Changes to a helical minibinder against a Bacteroidia VapC toxin

The starting design was a 70-residue minibinder, modelled with two helices lying against its target, a VapC family toxin of a type II toxin-antitoxin system from Bacteroidia. All structures and binding outcomes described here came from computation, and none was measured.

Target sequence: MGTRYLLDSNTVIDYIAGLHPDEALKWLNQVVDEEINVSVITKIEVLSYNPDKEDNYQILVEFFESAAVFDLTEDIVERTIYLRQKQKIKLPDAVIAATALVNDMKLISRNTKDFKNIKRLEIVDPYKI

Starting design: EEEEEEERLLRLLDRLRRRAAEAEEVRIRARYRGGEERRAAEREYFMLLSLVDLAIRIIRYIRRRWRRRR

Modelled complex:
Amino acid sequence: MGTRYLLDSNTVIDYIAGLHPDEALKWLNQVVDEEINVSVITKIEVLSYNPDKEDNYQILVEFFESAAVFDLTEDIVERTIYLRQKQKIKLPDAVIAATALVNDMKLISRNTKDFKNIKRLEIVDPYKI
Amino acid sequence: EEEEEEERLLRLLDRLRRRAAEAEEVRIRARYRGGEERRAAEREYFMLLSLVDLAIRIIRYIRRRWRRRR
């Protein structure tokens, strides 16, 4: 049973746009080749960007069609409420953190500062590989 | 069903490759124009290369999934 990863919204954006350094990209390619796990919030945020080019939008749609997109189940909603009661965290970030915790996934995010006070959440910063 | 998904992605890959080739020509022309025009052309070209790579990876992923279900 290998380690499972959840990609946050910024990680998906950087990956699709080719913004990661070579070492991060090499590792992320391995993660993506195995499985793509994202919160429904990430799907919403990324597809809401409204790309100018239809092909750019279409590849994003295909990316999420290939992904396991995690919905706001009751467990995730309850954990999100708990996190926001315990600390100052933006709603999308709280949903993403809750999704990782409920599903026993490590979170891939360069925004470690936003998540640093969340117990049991393991975070991998792709820029520090 | 999965074959239709693959064909759709292959057509998308072809379109992205054509756009990448066009962007490469723009990048080459822009290299003597100005710093911002050059950088914008480079960003577009390298973004399209990234999208081409992503399309290829999704196609591979779909093919692996299809084989596992056979």
């Amino acid at each position: 049973m290998g380690t499972r990863y959840l990609l946050d919204s910024n990680t998906v954006i950087d990956y699709i746009a080719g913004l990661h350094p070579d070492e991060a990209l090499k590792w992320l390619n391995q993660v993506v080749d195995e499985e793509i796990n994202v919160s429904v919030i990430t799907k919403i945020e990324v597809l809401s960007y409204n790309p100018d080019k239809e092909d750019n939008y279409q590849i994003l749609v295909e990316f999420f069609e290939s992904a396991a997109v995690f919905d706001l189940t009751e467990d995730i909603v309850e954990r999100t409420i708990y996190l926001r009661q315990k600390q100052k965290i933006k709603l999308p970030d709280a949903v993403i953190a809750a999704t990782a915790l409920v599903n026993d996934m490590k979170l891939i995010s360069r925004n470690t500062k936003d998540f640093k006070n969340i117990k049991r959440l393991e975070i991998v910063d792709p820029y520090k590989i | 069903e999965e074959e239709e998904e693959e064909e759709r992605l292959l057509r998308l890959l072809d379109r992205l490759r054509r756009r990448a080739a066009e962007a490469e020509e723009v990048r080459i022309r822009a290299r003597y124009r100005g710093g911002e025009e050059r950088r914008a052309a480079e960003r577009e070209y390298f973004m399209l290369l990234s999208l081409v790579d992503l399309a290829i990876r999704i196609i591979r992923y779909i093919r692996r999934r299809w084989r596992r279900r056979r």

On the binder's first helix, Leu9 rested against the target's Glu62, and Leu12 against its Asp55, Gln58 and Ile59. Binder Arg8 formed a salt bridge with Glu62, while Arg15 and Arg19 did so with Asp55. On the second helix, Leu51, Leu54 and Ile58 covered the area around the target's Ile59 and Phe63, with Tyr61 against its Ser66. Binder Ser50, Arg57 and Arg64 made polar contacts around that area.

Each step below changed binder residues in the parent, meaning the best design up to that point, and was compared with it.

Step 1. Changing arginine 19 to glutamine, on the first helix, was predicted to diminish binding. Arg19 had lain against the target's Lys53, formed a salt bridge with Asp55 and hydrogen-bonded to Asn56. Gln19 managed only a hydrogen bond to Asp55. The shorter, neutral side chain probably could not replace arginine's reach and charge, and a new salt bridge from binder Glu44 to target Lys53 did not make up the difference. Arg19 stayed.

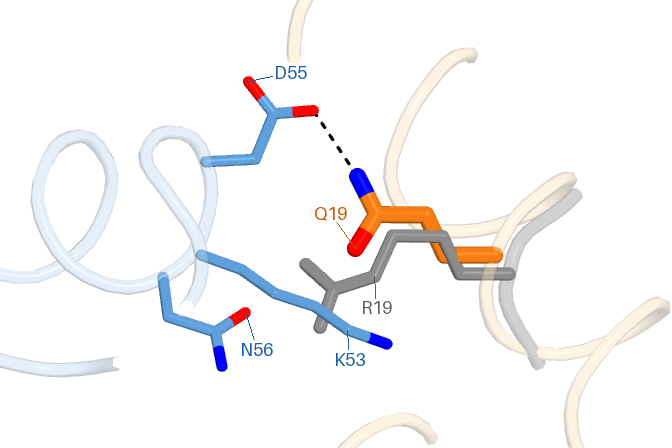
Arginine 19 to glutamine beside target Lys53, Asp55 and Asn56; close-ups show the old side chain in gray, the new one in orange and target residues in blue. Throughout, dashed lines are the polar contacts of just the one model drawn; the discussion ignores those that don't recur across predictions.

Step 2. Methionine 47 to threonine, on the second helix, was also predicted to diminish binding. Met47 had only brushed the target's Ala17 and Asn56, and Thr47 retained just the faint touch on Ala17. Such light contacts did not really explain the loss, although threonine's weaker preference for helices may have contributed. The change was dropped.

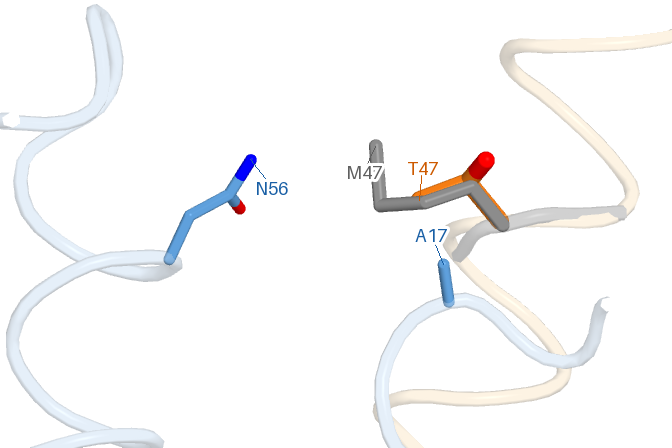
Methionine 47 to threonine, with target Ala17 and Asn56.

Step 3. With arginine 8 changed to tyrosine on the first helix, predicted binding stayed about level. A salt bridge to the target's Glu62 gave way to a hydrogen bond to its Gln58. One polar contact may have compensated for the other, suggesting that this position did not strictly need a charge. The parent kept Arg8.

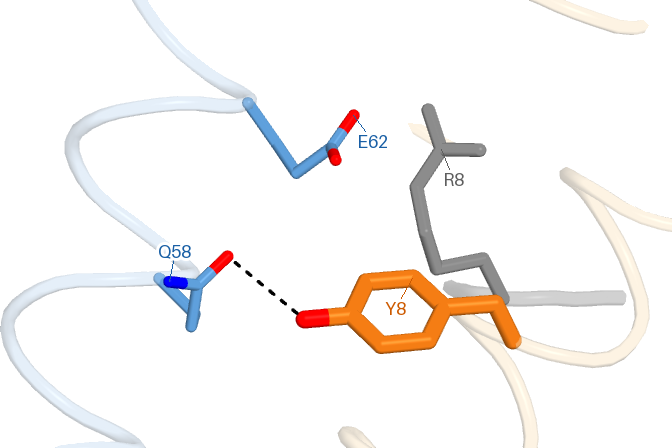
Arginine 8 to tyrosine, with target Gln58 and Glu62.

Step 4. Leucine 54 to aspartate, on the second helix, was predicted to diminish binding sharply. Leu54 had sat against the target's Ile59 and Phe63, and the variant could not be placed on the target with confidence. A carboxylate buried among nonpolar side chains gives up its water without finding a partner, which was the likely problem. Leucine was retained.

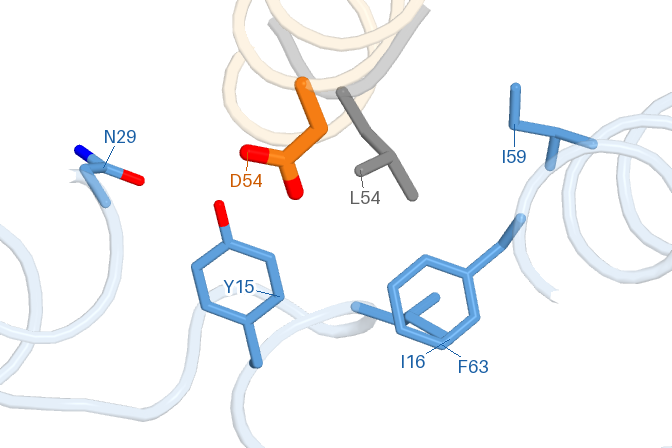
Leucine 54 to aspartate, laid onto the parent's pose, with target Tyr15, Ile16, Asn29, Ile59 and Phe63.

Step 5. Changing leucine 51 to methionine, on the second helix, was predicted to boost binding. Leu51 had reached only the target's Ile59, whereas Met51 lay against Ile16 and Asn56 as well. Binder Leu54 also picked up target Ile16, though binder Ile58 lost touch with Phe63. The longer, more flexible side chain seemed to fill the space between the target's isoleucines more completely. This design became the parent.

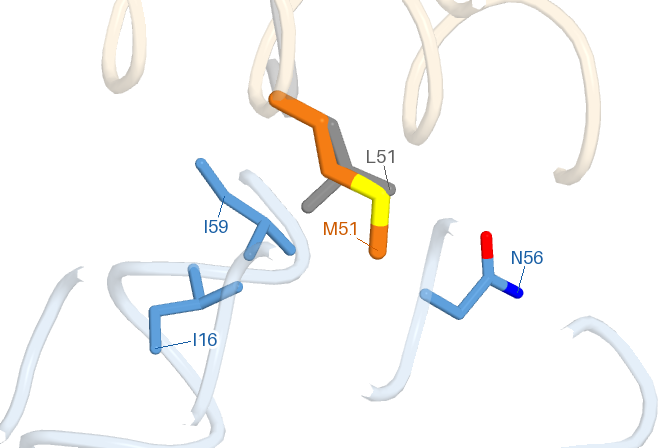
Leucine 51 to methionine, with target Ile16, Asn56 and Ile59.

Step 6. When alanine 55 was changed to glutamate on the second helix, the prediction was for greatly diminished binding. Ala55 had merely grazed the target's Ile59, yet the variant had no reliable binding pose. Glutamate may have been too large for the gap, and it would have brought negative charge close to both the nonpolar Ile59 and the target's acidic Glu62. Alanine stayed.

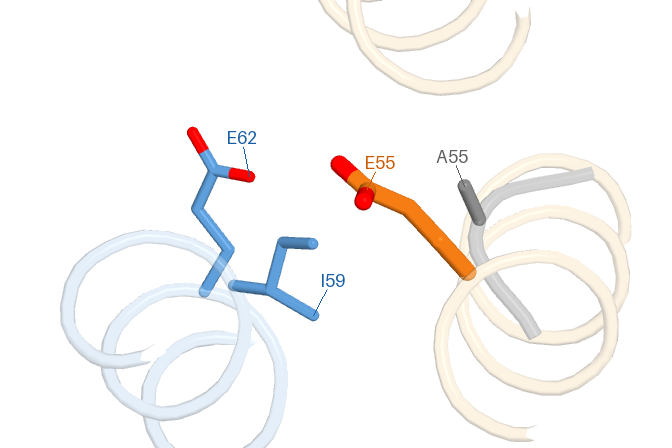
Alanine 55 to glutamate, with target Ile59 and Glu62.

Step 7. Tyrosine 61 to lysine, toward the end of the second helix, was predicted to boost binding. In the parent, Tyr61 had only a marginal contact with the target's Ser66. Lys61 hydrogen-bonded to the backbone of target Val32 and Asp33, and binder Ile58 gained a contact with Ser66. A flexible chain tipped with an amine probably suited the backbone carbonyls of this acidic stretch better than a ring did. Lys61 was carried forward alongside Met51.

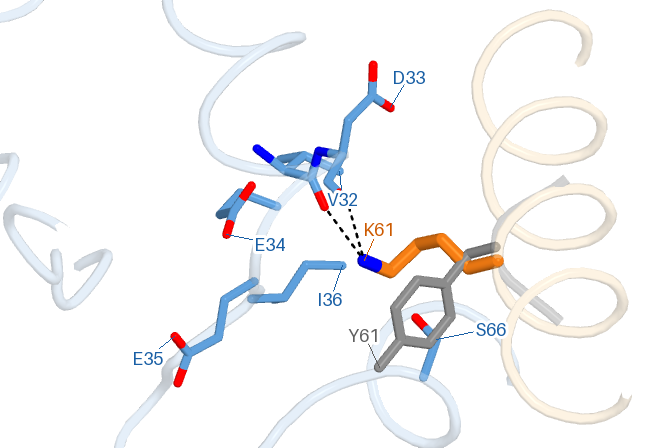
Tyrosine 61 to lysine, with target Val32, Asp33, Glu34, Glu35, Ile36 and Ser66.

Step 8. A steep drop in predicted binding followed the change of isoleucine 58 to threonine on the second helix. Ile58 had rested on the target's Glu62 and Ser66, but Thr58 held no consistent contact. Binder Arg57 also lost its hydrogen bond to target Asn29, and binder Lys61 lost its bond to the Asp33 backbone, leaning on that residue instead. A larger nonpolar side chain appeared necessary to seat this part of the helix. The parent was unchanged.

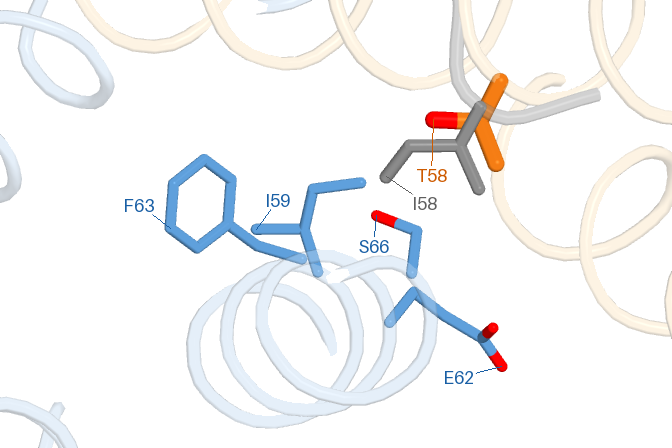
Isoleucine 58 to threonine, with target Ile59, Glu62, Phe63 and Ser66.

Step 9. Arginine 15 to asparagine, arginine 19 to serine, methionine 47 to isoleucine and serine 50 to leucine were together predicted to diminish binding greatly. No dependable pose emerged. In the parent, both arginines had formed salt bridges with the target's Asp55, Met47 had lain on its Ala17, and Ser50 had hydrogen-bonded to the backbone of its Tyr15, Ile16 and Gly18. Removing the positive charges from the first helix and crowding that backbone from the second were both plausible causes, but their effects could not be separated. Nothing was kept.

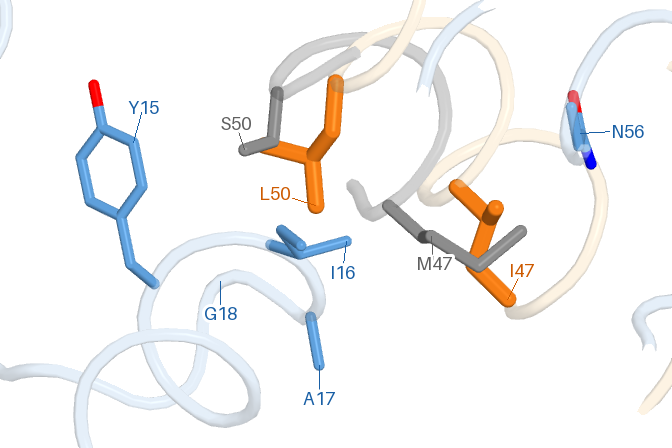
Serine 50 to leucine and methionine 47 to isoleucine, with target Tyr15, Ile16, Ala17, Gly18 and Asn56.

Step 10. The combination of arginine 19 to isoleucine, phenylalanine 46 to leucine, serine 50 to asparagine and arginine 57 to lysine was predicted to diminish binding by a wide margin. Ile19 touched the target's Asp55 and Ile59 but had none of arginine's polar bonds, and position 46 had no stable contact before or after. Asn50 traded serine's backbone bonds for contact with target Ala17, including a bond to its backbone. Lys57 only skimmed target Tyr15 and Asn29, where Arg57 had bonded to Asn29 and Asp33. The first helix also changed partners: Arg18 gained a salt bridge to target Asp55, while Leu9 left Glu62 and Leu12 left Asp55. The lost polar bonds probably added up, though no change could be singled out. The set was discarded.

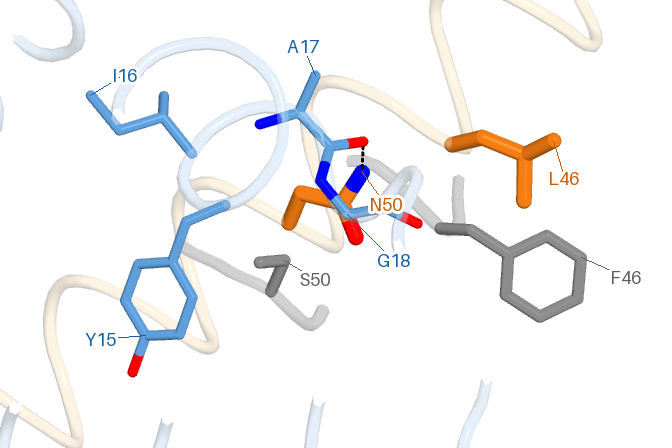
Serine 50 to asparagine and phenylalanine 46 to leucine, with target Tyr15, Ile16, Ala17 and Gly18.

Step 11. Leucine 9 to lysine, leucine 12 to tyrosine, arginine 19 to histidine and leucine 54 to tyrosine, made together, left predicted binding much diminished. The variant's position on the target was uncertain, so no new contacts could be read. Leu9 had rested on target Glu62, Arg19 had paired with Asp55, and Leu12 and Leu54 had both met Ile59. Two bulky rings around Ile59 may have overfilled the interface, although the loss of Arg19, already unfavorable in step 1, could also have contributed. The parent stood.

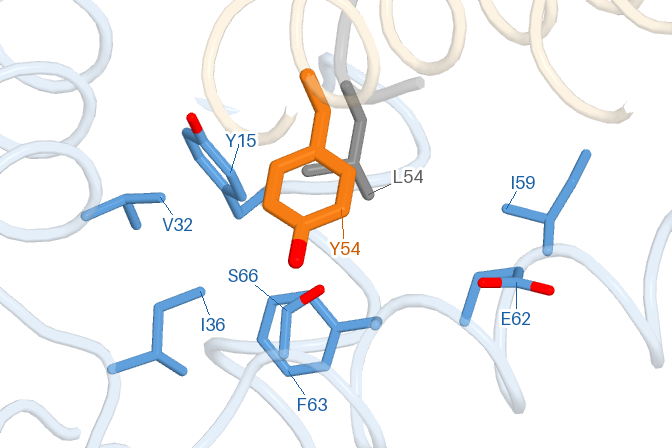
Leucine 54 to tyrosine, with target Tyr15, Val32, Ile36, Ile59, Glu62, Phe63 and Ser66.

Step 12. On its own, serine 50 to glutamate on the second helix was predicted to diminish binding. Glu50 pressed against the target's Ile16 and Gly18 without making serine's hydrogen bonds to the backbone there. Its bulk, its negative charge near carbonyl oxygens or the missing bonds could each have been responsible. Ser50 remained.

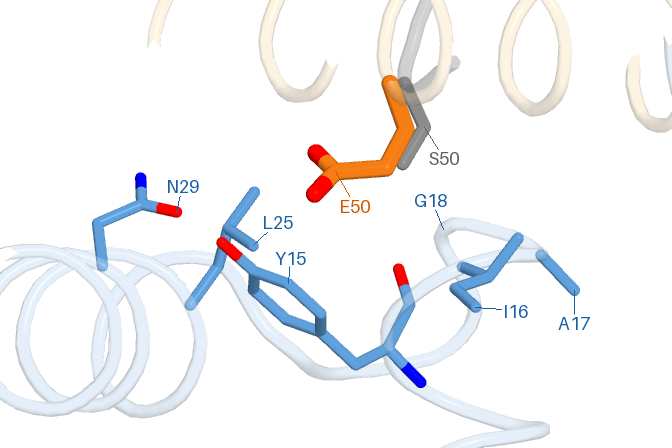
Serine 50 to glutamate, with target Tyr15, Ile16, Ala17, Gly18, Leu25 and Asn29.

Step 13. Glutamate 5 to glutamine, glutamate 24 to arginine, leucine 54 to valine and isoleucine 58 to leucine were jointly predicted to boost binding. On the first helix, Glu5 had sat near the like-charged target Glu62, whereas Gln5 hydrogen-bonded to its side chain and backbone and to Ser66. Position 24 made no lasting contact in either form. On the second helix, Val54 kept target Ile16 and Ile59 and exchanged Phe63 for Tyr15, while Leu58 kept Glu62 and exchanged Ser66 for Phe63. Binder Arg8 also settled against Glu62, and binder Lys61 against target Ile36. Relief of charge repulsion and a better nonpolar fit were both reasonable explanations, but neither was tested alone. All four changes passed into the new parent.

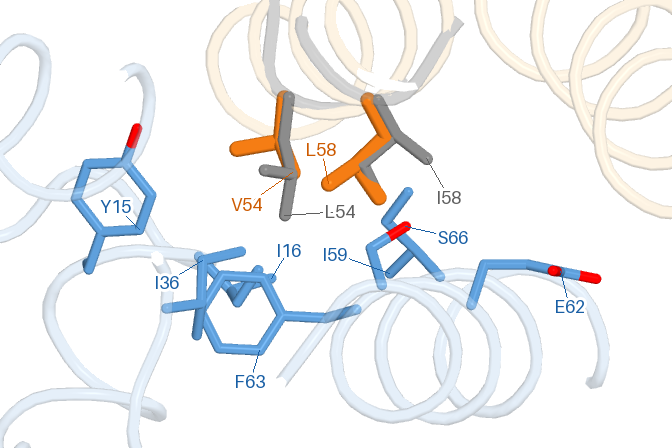
Leucine 54 to valine and isoleucine 58 to leucine, with target Tyr15, Ile16, Ile36, Ile59, Glu62, Phe63 and Ser66.

Step 14. Serine 50 to alanine made little difference to predicted binding. Ala50 lacked the hydrogen bonds to the backbone of target Tyr15, Ile16 and Gly18, and only lightly touched Ile16, Ala17 and Gly18. Those bonds therefore seemed dispensable, which made size or charge the likelier trouble with glutamate in step 12. The parent kept serine.

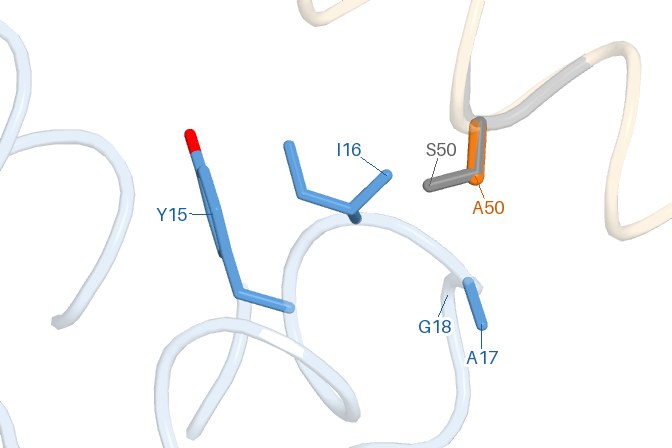
Serine 50 to alanine, with target Tyr15, Ile16, Ala17 and Gly18.

Step 15. Changing leucine 12 to tyrosine, arginine 19 to tyrosine, methionine 47 to lysine and aspartate 53 to glutamate was predicted to diminish binding. Tyr12 preserved leucine's contacts with target Asp55, Gln58 and Ile59 and added backbone hydrogen bonds to Asp55 and Ile59, so a ring could be accommodated there. Tyr19 leaned on Asp55 but lost the salt bridge and the bond to Asn56. Lys47 still lay on target Ala17, and Glu53 gave up a faint contact with Asn29. Elsewhere, binder Met51 lost target Ile16, and binder Glu44 paired with target Lys53. The result fitted the earlier cost of replacing Arg19, without isolating it. These changes were not adopted.

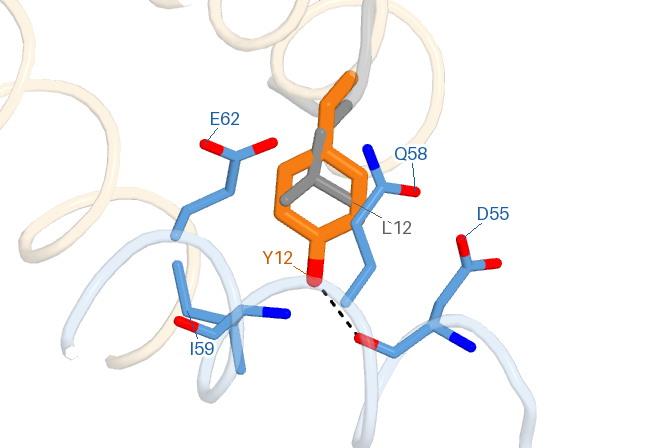
Leucine 12 to tyrosine, with target Asp55, Gln58, Ile59 and Glu62.

Step 16. Predicted binding was essentially unchanged by glutamate 36 to proline, on the second helix. Neither residue engaged the target. Proline can disrupt a helix, but any distortion here apparently did not matter to the interface. Glu36 stayed.

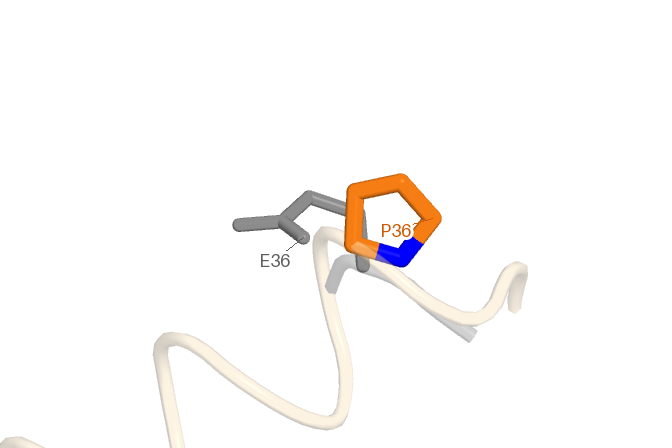
Glutamate 36 to proline, with no target residue near enough to draw.

Step 17. Arginine 63 to glutamine, late in the second helix, was predicted neither to boost nor to diminish binding appreciably. Neither side chain held a contact with the target, which probably explained why this positive charge could be spared. The parent was retained.

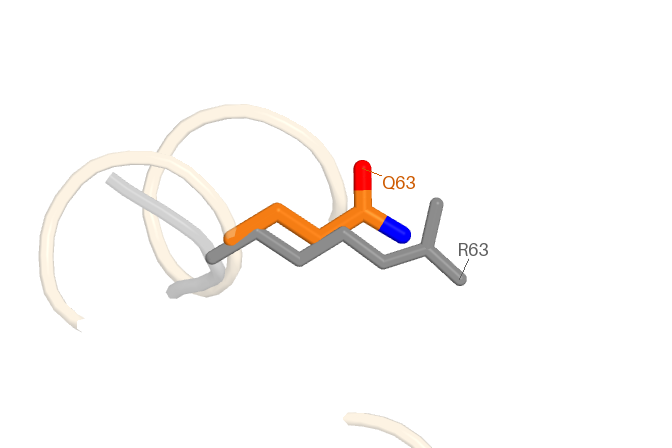
Arginine 63 to glutamine, with no target residue within drawing distance.

Step 18. Leucine 9 to arginine, leucine 12 to valine, arginine 57 to lysine and lysine 61 to glycine were predicted, as a group, to diminish binding severely. The variant yielded no trustworthy pose. Leu9 and Leu12 had held the first helix against target Glu62 and Ile59, while Arg57 and Lys61 had tied the second to Asn29, Val32 and Asp33. Disturbing both helices at once, with glycine possibly loosening the second, may have removed too much support. The individual effects were unresolved, and the set was rejected.

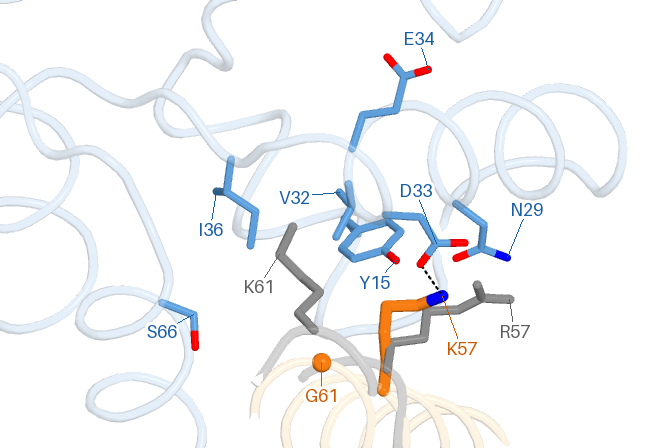
Arginine 57 to lysine and lysine 61 to glycine, with target Tyr15, Asn29, Val32, Asp33, Glu34, Ile36 and Ser66.

The best design overall was the one from step 13, carrying Gln5, Arg24, Met51, Val54, Leu58 and Lys61. Its interface was modelled with confidence, and it was predicted to bind far better than the starting design.

Final design: EEEEQEERLLRLLDRLRRRAAEAREVRIRARYRGGEERRAAEREYFMLLSMVDVAIRLIRKIRRRWRRRR

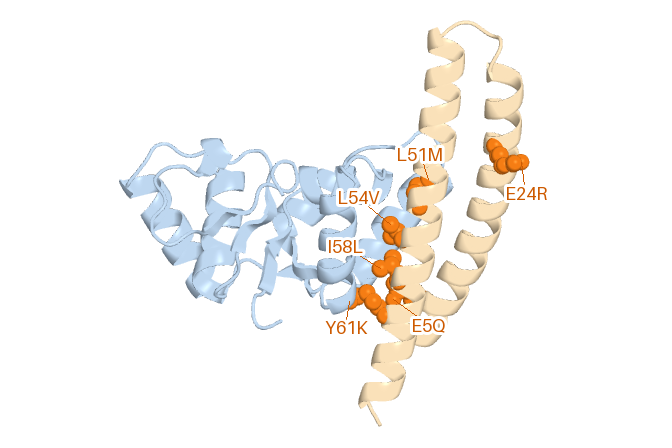
The whole final complex, with the target in pale blue, the binder in pale orange and side chains that differ from the start as orange spheres.

Against this target, the predictions favored a nonpolar center covering the target's Ile16, Ile59 and Phe63. On the binder, that meant methionine at 51, an aliphatic residue at 54, isoleucine or leucine at 58 and a small alanine at 55, with Leu12 adjoining from the first helix. Position 50, against the target's backbone, did best with a small side chain, either serine or alanine, and methionine was preferred to threonine at 47.

Around that center, the predictions favored positive or neutral polar groups facing the target's acidic rim. Binder Arg19 at target Asp55 and binder Lys61 at the Val32 and Asp33 backbone were each supported by a single change. Gln5, Arg15 and Arg57 suited the same pattern but were only varied in groups, and Arg64 was never varied. Position 8 tolerated tyrosine, and positions 36 and 63 tolerated the changes tried. The choices to avoid, by these predictions, were acidic side chains at 50, 54 or 55, a small polar residue at 58, and giving up the arginine at 19.